Nanobody design against a Bacillaceae spore coat protein

The target is a spore coat protein from Bacillaceae, possibly a single domain of it: MERLPAIDLGLMSEHLAAHEGELCKLNMYFAIANSSQLKNILKLQSNVMYAHVLVMLALINPYHQQPVKLPSMDNTHSDQNVKHSTATKNDKWIATEAHTSAKSMANDNFISALMMQDQHVRDIHVEMALQQLKIQENYEDFLKNMGWTFVPYTTSEEQLNTYYHFQQLFNR

The starting binder is a nanobody, numbered sequentially along its chain: QLQLVESGGGLVQAGGSLRLSCTASGSSDLMGWFRQGPGKEREFVAYILILINFTYYADSVKGRFTISRDNAKNTLYLQMNSLKSEDTAVYYCAAADGINIRKKVWGKGTRVTVSS

Predicted complex (target, then binder):
């Protein structure tokens, strides 16, 4: 790896510090949580985030000479399709907080990618953001399956009204 | 609490191969190998994050060493091929406590000597 732009190094330093704190928090949540589904998501996030740490350290090391890659997440979510109804009171607030935190980390990674000057560093941080997006989707699915979130839907009429308004606007 | 026992070290000629084993008393999601050469600091060799099937290698060993795990035996392996004299070191197994990757447990080490 050649020299880094100073902003790329500074942003990764901030992300590494945030990862230390988040990994500690996830460990505490794992010890407290009761639902096996929630524990599996916490474990997945912890593993993925440690891989992010290793990749960022490789990107920072000026003597690292090999391409770095993030892990694949293609198969880790699709194996969990069983609803669990025996979660405890702690599971709701843990899942809610972890869901919000994963969204924030996805956003932080995208914002950093916009500011980064090295293309490879940028591409890695976009991928890191997308991995946190997948993680927050796991927490969201858990919350929905447990009935702990409210998702109201619009009507077809409201959708059509919106469609025609903008269709007309962009077609004159 | 978690205990790690390395084995498989020994004397081997340059260009040769050796497989190290590390038996764990329990499960861990992060396991790895480190080494300490004569008069040197302990250095990273390889990691495996088992849940997500992610392996990561030091540049000096990539392409020559392979980390793997036998889940049924709770055993971590390091297959070392194309050994060089600079690979001479005490090799340590390390494992994180569950998802707490900030805390690592270390084995006692196994000696590998590569002769020219």
């Amino acid at each position: 790896m050649e020299r880094l732009p100073a902003i790329d190094l500074g942003l990764m330093s901030e992300h590494l510090a945030a990862h230390e704190g988040e990994l500690c928090k996830l460990n505490m949540y794992f010890a407290i949580a009761n639902s096996s589904q929630l524990k599996n998501i916490l474990k997945l996030q912890s593993n993925v985030m440690y891989a992010h740490v290793l990749v960022m350290l490789a990107l920072i090391n000026p003597y690292h000479q090999q391409p770095v890659k993030l892990p694949s997440m293609d198969n880790t979510h699709s194996d969990q399709n069983v609803k669990h109804s025996t979660a405890t009171k702690n599971d709701k607030w843990i899942a809610t907080e972890a869901h919000t935190s994963a969204k924030s980390m996805a956003n932080d990674n995208f914002i950093s990618a916009l500011m980064m000057q090295d293309q490879h560093v940028r591409d890695i941080h976009v991928e890191m953001a997308l991995q946190q997006l997948k993680i927050q989707e796991n927490y969201e699915d858990f919350l929905k399956n447990m009935g702990w979130t409210f998702v109201p839907y619009t009507t077809s009429e409201e959708q059509l009204n919106t469609y025609y308004h903008f269709q007309q606007l962009f077609n004159r | 609490q978690l205990q790690l026992v390395e084995s498989g070290g020994g004397l081997v000629q340059a260009g040769g191969s050796l497989r190290l084993s590390c038996t764990a008393s329990g499960s861990s999601d992060l396991m790895g190998w480190f080494r300490q050469g004569p008069g040197k600091e302990r250095e990273f060799v390889a990691y495996i994050l088992i849940l997500i099937n992610f392996t990561y290698y030091a540049d000096s060993v990539k392409g020559r060493f392979t980390i793997s795990r036998d889940n049924a035996k709770n055993t971590l392996y390091l297959q070392m091929n194309s050994l060089k004299s600079e690979d001479t070191a005490v090799y340590y197994c390390a494992a994180a406590d569950g998802i707490n990757i900030r805390k690592k447990v270390w084995g006692k080490g196994t000696r590998v000597t590569v002769s020219s």

All structures and binding effects described here come from computation, and none is an experimental measurement.

The first candidate changes the binder by Leu49→Trp + Ile101→Phe. Leu49 lies against target Asn47, Tyr50 and Ala51, and Ile101 also touches Tyr50. Predicted affinity decreases sharply, and no reliable binding pose emerges. Two bulky rings may crowd this stretch of helix. The starting sequence remains the working design.

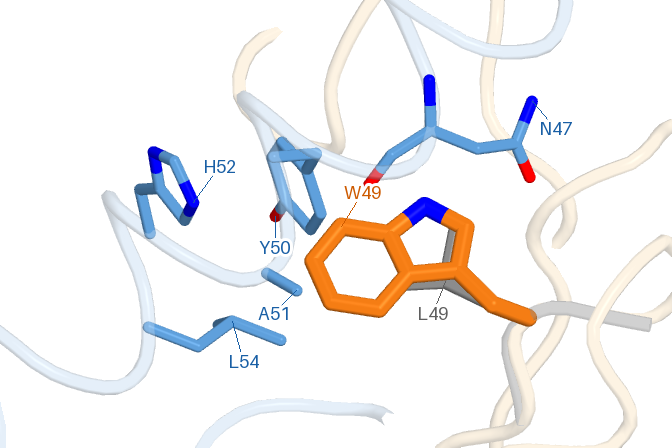
Leu49→Trp laid onto the earlier pose, with the old side chain gray, the new one orange, and target Asn47, Tyr50 and Ala51 among the blue residues. Each close-up shows one of several predicted models, with close polar atoms joined by dashes; only those that persist from model to model count as bonds in the text.

The next candidate is Leu51→Glu + Asn100→Gly + Ile101→Leu + Arg102→Ser. On the target, Leu51 touches Lys43, Leu44 and Asn47, Asn100 meets Asn27, Ile101 meets Tyr50, and Arg102 forms a salt bridge with Glu20. The calculation strongly disfavors the set and cannot place the binder with confidence. Charge at a nonpolar contact is one possible cause among several.

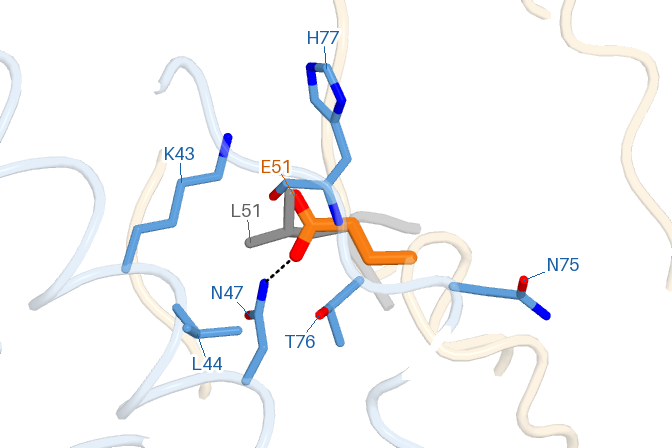
Binder Leu51→Glu beside target Lys43, Leu44 and Asn47.

In Gly98→Ile + Asn100→Asp, the glycine has no stable target contact, while the asparagine rests on target Asn27. Computed binding goes up, and this becomes the working design. Ile98 packs against target Ser46, Asn47 and Tyr50, whereas Asp100 has no steady partner. Binder Phe54 reaches target Val55, binder Tyr56 hydrogen-bonds to the backbone of target Leu54, and binder Asp97 pairs with target Lys43, although the Arg102 salt bridge is lost. Filling empty space at 98 plausibly helps, but neither change is tested alone.

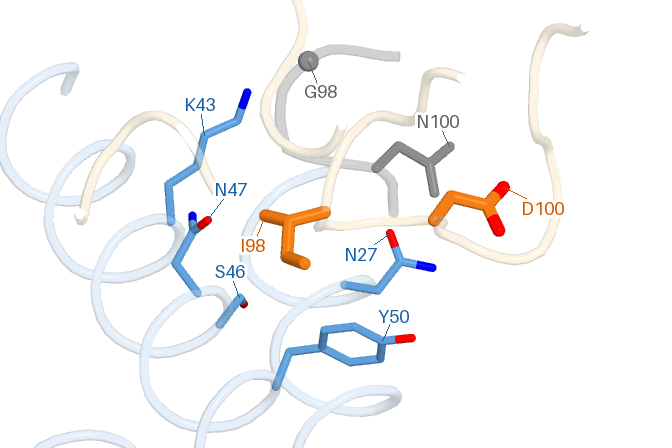
Gly98→Ile + Asn100→Asp near target Asn27, Ser46, Asn47 and Tyr50, with the old binder laid onto the new pose.

Ile98→Val + Lys103→Ser shortens the side chain facing target Ser46, Asn47 and Tyr50 and replaces a lysine with no lasting contact. Predicted affinity is about the same, and neither change is kept. Valine reaches the same residues, suggesting that isoleucine's extra carbon is dispensable. Elsewhere, binder Asp29 gains a hydrogen bond to target Asn47, while the Asp97 salt bridge and some packing disappear.

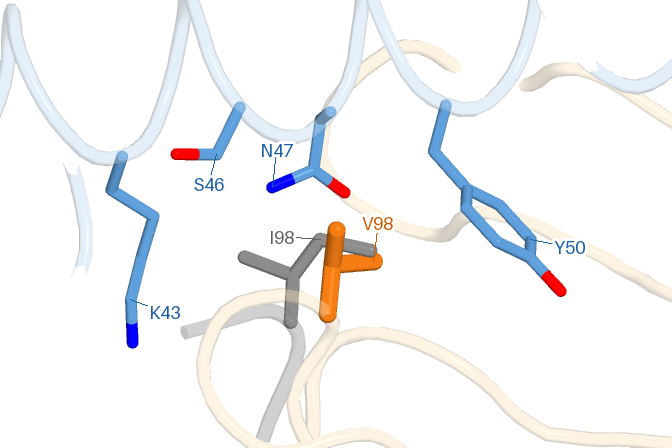
Binder Ile98→Val facing target Ser46, Asn47 and Tyr50.

Ile98→Glu + Asp100→Glu replaces that same isoleucine and lengthens the unpartnered aspartate. The pair is predicted to diminish binding greatly and is dropped. Glu98 holds no stable contact, Glu100 only grazes target Cys24, and the Arg102 salt bridge returns as that of Asp97 breaks. A carboxylate at 98 probably prefers water to the surface beside target Tyr50.

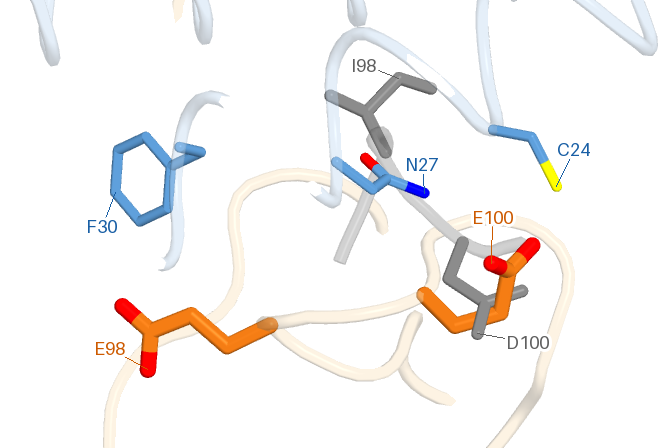
Ile98→Glu + Asp100→Glu with target Cys24, Asn27 and Phe30, the old binder overlaid on the new pose.

Asp97→Glu + Ile98→Ala alters both the salt bridge to target Lys43 and the packing on Ser46, Asn47 and Tyr50. Computed binding holds roughly level, so the working design stands. Glu97 keeps the bridge, and Ala98 touches only target Asn47. New contacts from binder Asp29 to target Asn47 and binder Ile99 to target Ser46 may offset the smaller side chain, though Ile99 loses its backbone hydrogen bond to target Asn27.

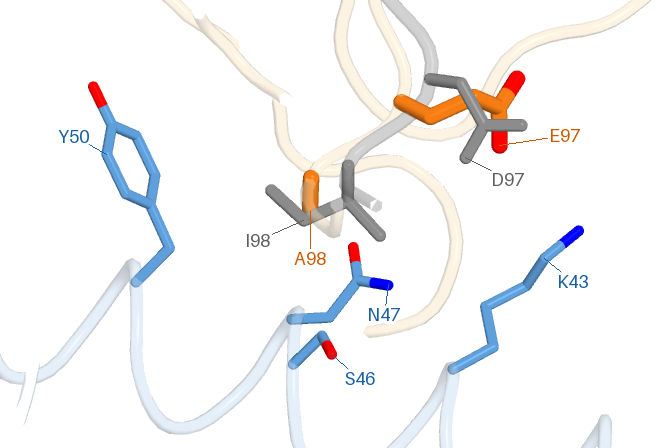
Binder Asp97→Glu + Ile98→Ala beside target Lys43, Ser46, Asn47 and Tyr50.

With Leu51→His + Ile101→Leu, the outgoing leucine touches target Leu44 and Asn47, and the isoleucine touches target Tyr50. Predicted affinity decreases steeply, leaving no dependable pose and nothing to carry forward. A polar ring may fit poorly at 51, or the altered branching at 101 may matter.

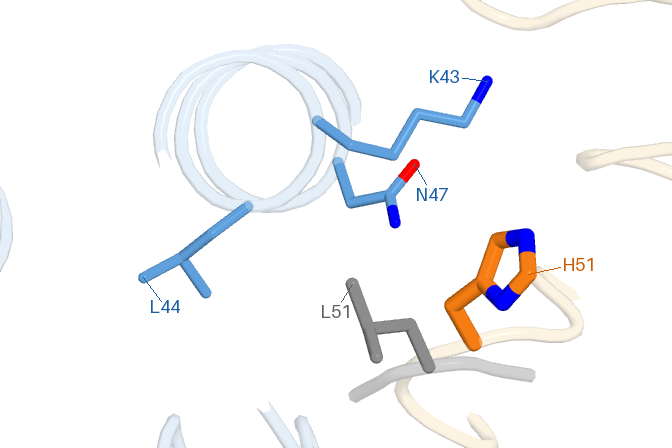
Binder Leu51→His near target Lys43, Leu44 and Asn47.

Next comes Ile99→Tyr + Lys103→Ser. Ile99 lies on target Asn27, Phe30 and Lys43, with a backbone hydrogen bond to Asn27, while Lys103 has no regular partner. The candidate is favored by the calculation and becomes the working design. Tyr99 extends the packing to target Leu26 and Ser46 and hydrogen-bonds to Ser46 and the backbone of Leu42. Ser103 makes no steady contact. The ring and its hydroxyl are therefore the likelier source of the gain, which comes despite the loss of the binder's Tyr56 hydrogen bond and Asp97 salt bridge.

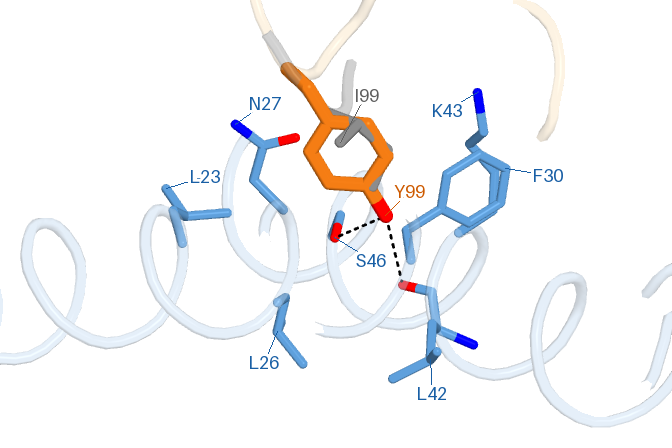
Binder Ile99→Tyr among target Leu26, Asn27, Phe30, Leu42, Lys43 and Ser46.

Leu51→Asp + Asp97→Leu exchanges a leucine lying on target Lys43, Leu44 and Asn47 with an aspartate that just brushes Lys43. Computed binding goes far down, and the exchange is discarded. No trustworthy pose remains, but burying a short, charged side chain at 51 would likely be costly.

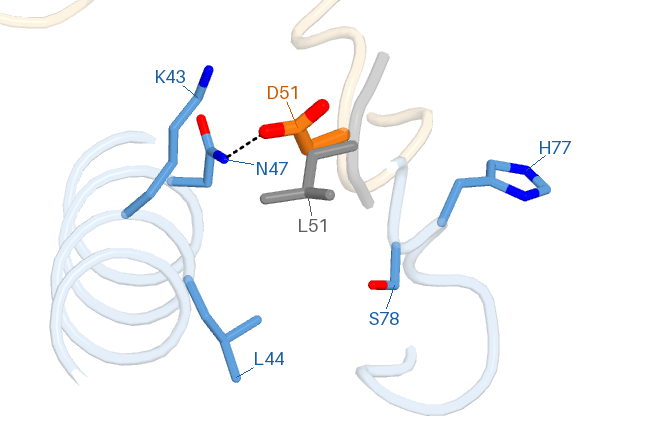
Binder Leu51→Asp with target Lys43, Leu44 and Asn47.

In Ile52→Gln + Ile98→Tyr, Ile52 starts against target Asn47, Val48 and Pro71, and Ile98 against target Lys43, Ser46, Asn47 and Tyr50. This candidate is heavily disfavored by the calculation, has no settled pose and is set aside. Glutamine may be too polar for the valine and proline, and tyrosine too large for position 98.

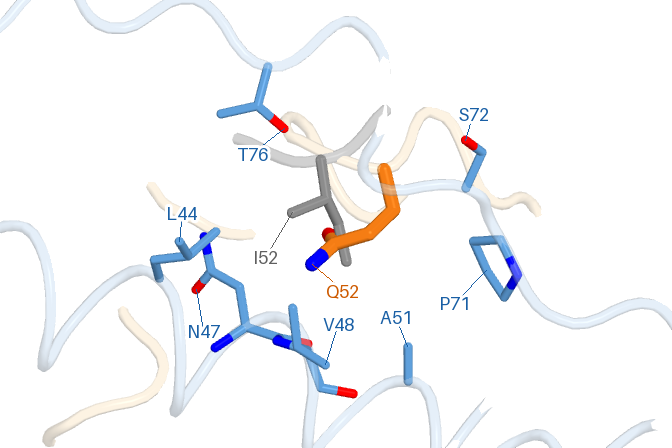
Binder Ile52→Gln near target Asn47, Val48 and Pro71.

Ile52→Ser + Phe54→Tyr changes the same Ile52 along with a phenylalanine that covers target Ala51, Leu54, Val55, Leu70 and Pro71. A large decrease in predicted affinity follows, and the working design stays. The binder's placement is uncertain, though both changes bring hydroxyls toward a mostly hydrophobic patch, which could explain the loss.

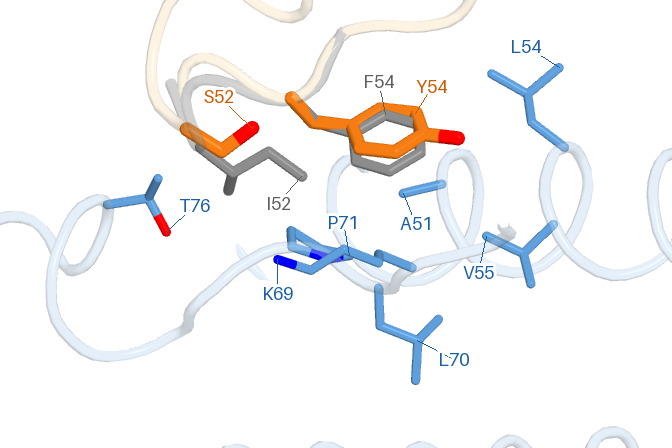
Ile52→Ser + Phe54→Tyr laid onto the earlier pose, with target Ala51, Leu54, Val55, Leu70 and Pro71.

Another candidate combines Ile50→Leu + Asn53→Pro + Asp97→Glu + Tyr99→Ile. Ile50 and Asn53 lack stable contacts, Asp97 grazes target Lys43, and Tyr99 holds its packing and hydrogen bonds around target Phe30, Leu42 and Ser46. The combination is predicted to boost binding and becomes the working design. Glu97 forms a salt bridge with target Lys43. Ile99 packs against target Leu26, Asn27, Phe30 and Ser46 and regains its backbone hydrogen bond. Pro53 skims target Pro71, and Leu50 has no steady partner. The longer acid or a loop stiffened by proline may help, but the result does not show that isoleucine beats tyrosine at 99.

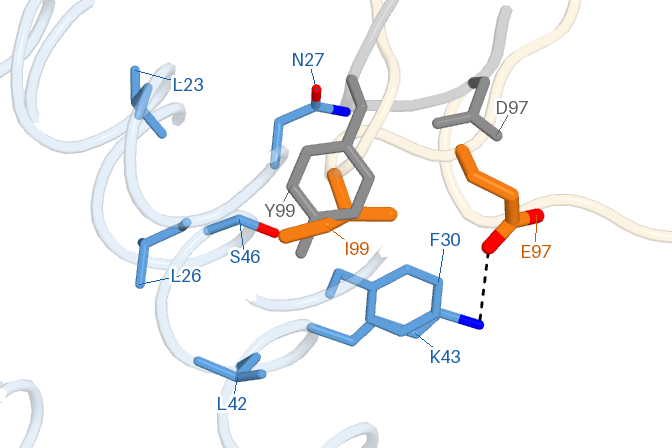
Binder Asp97→Glu + Tyr99→Ile with target Leu26, Asn27, Phe30, Lys43 and Ser46.

Leu51→Asn + Glu97→Val replaces a leucine now touching only target Asn47, together with the acid paired to target Lys43. Computed binding goes down markedly, with no convincing pose, and the changes are not kept. Valine cannot form the salt bridge, and a polar residue at 51 may add to the cost.

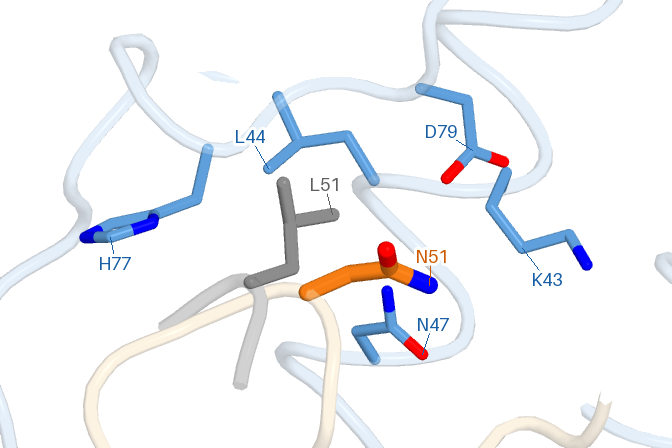
Binder Leu51→Asn beside target Lys43, Leu44 and Asn47.

Ile98→Asn + Ile99→Leu alters neighbors that together cover target Leu26, Asn27, Phe30, Ser46, Asn47 and Tyr50. Predicted affinity decreases greatly, so both isoleucines stay. Leu99 retains the backbone hydrogen bond and much of the packing, but Asn98 only brushes target Asn27, and binder Asp29 loses hold of target Asn47. As with glutamate, polarity at 98 seems the likelier problem.

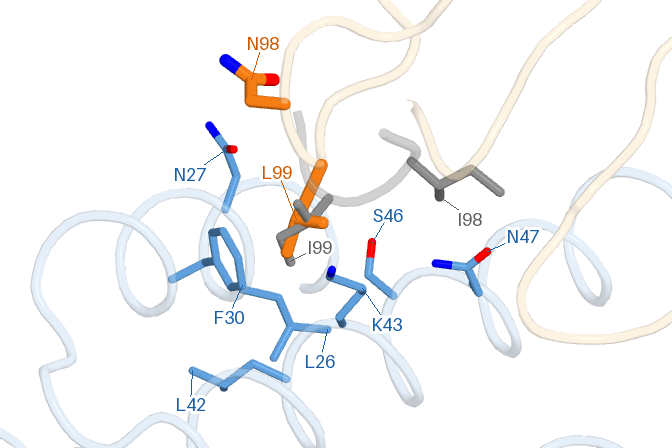
Binder Ile98→Asn + Ile99→Leu near target Asn27, Phe30, Ser46 and Asn47.

In Leu51→Ile + Glu97→Asp + Ile99→Ala + Arg102→Pro, the first three residues contact target Asn47, Lys43 and the Phe30 patch, respectively, while Arg102 has no stable partner. The calculation strongly disfavors this set, gives no reliable pose and leaves the working design in place. Alanine probably sacrifices packing and proline may distort the loop, so the effect of isoleucine at 51 remains unclear.

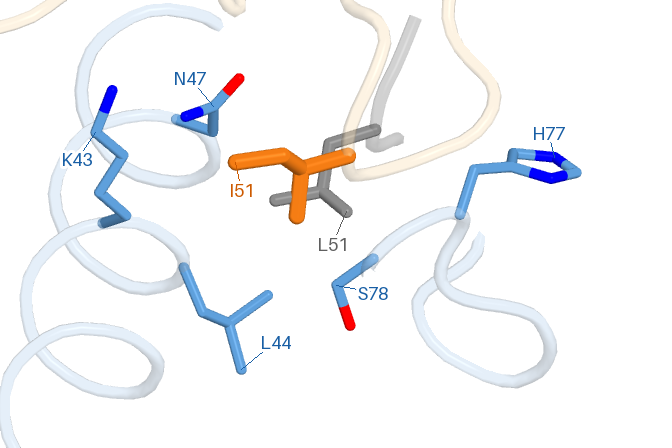
Binder Leu51→Ile facing target Lys43, Leu44 and Asn47.

Phe54→Tyr + Asp100→Tyr changes a ring resting on target Leu54, Val55 and Pro71 and an aspartate now hydrogen-bonded to target Asn27. The pair is predicted to diminish binding substantially and is not adopted. Tyr54 keeps the same partners, while Tyr100 trades the hydrogen bond for contact with target Phe30. Binder Tyr47 and Ile101 lose target Tyr50, and binder Ile99 loses target Ser46. The added bulk may disturb nearby packing, but the contacts do not reveal which change is responsible.

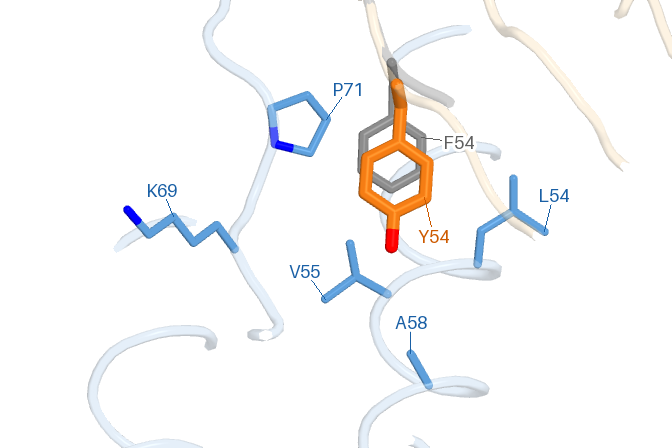
Binder Phe54→Tyr against target Leu54, Val55 and Pro71.

The best design overall carries Ile50→Leu + Asn53→Pro + Asp97→Glu + Gly98→Ile + Asn100→Asp + Lys103→Ser. The calculation favors it by a wide margin over the start, with moderate confidence in the modelled interface.

Its sequence is: QLQLVESGGGLVQAGGSLRLSCTASGSSDLMGWFRQGPGKEREFVAYILLLIPFTYYADSVKGRFTISRDNAKNTLYLQMNSLKSEDTAVYYCAAAEIIDIRSKVWGKGTRVTVSS

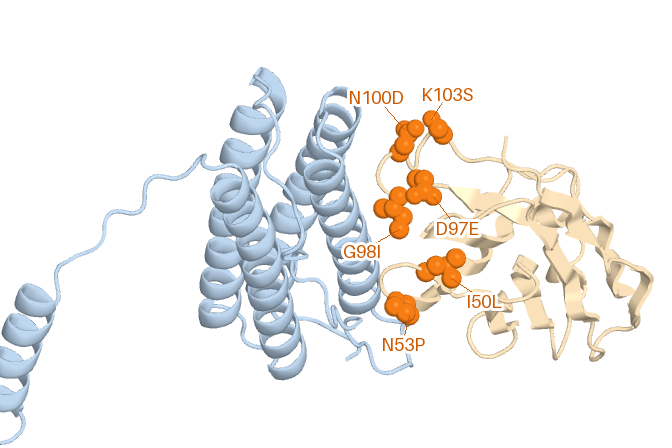
The whole final complex, with the target pale blue, the binder pale orange and side chains that differ from the start as orange spheres.

Against this target, the predictions favor nonpolar packing along the helices, supported by polar contacts. Binder position 98 suits a modest aliphatic side chain facing target Ser46, Asn47 and Tyr50: isoleucine is retained, and candidates with valine or alanine fare similarly. Position 99 accepts isoleucine or tyrosine against target Leu26 and Phe30. The favored designs also keep binder Leu49, Leu51, Ile52, Phe54 and Ile101, which cover the target helix from Asn47 to Val55 and the loop residue Pro71. In the best design, binder Glu97 pairs with target Lys43, and binder Asp29 and Asp100 hydrogen-bond to target Asn47 and Asn27, respectively.

The predictions argue against replacing binder Leu51, putting polar residues at 52 or 98, placing large rings at 49, 98, 100 or 101, and adding a hydroxyl at 54. Because every candidate carries several changes, these cautions rest on combinations, and they are firmest at 51 and 98, where the pattern recurs.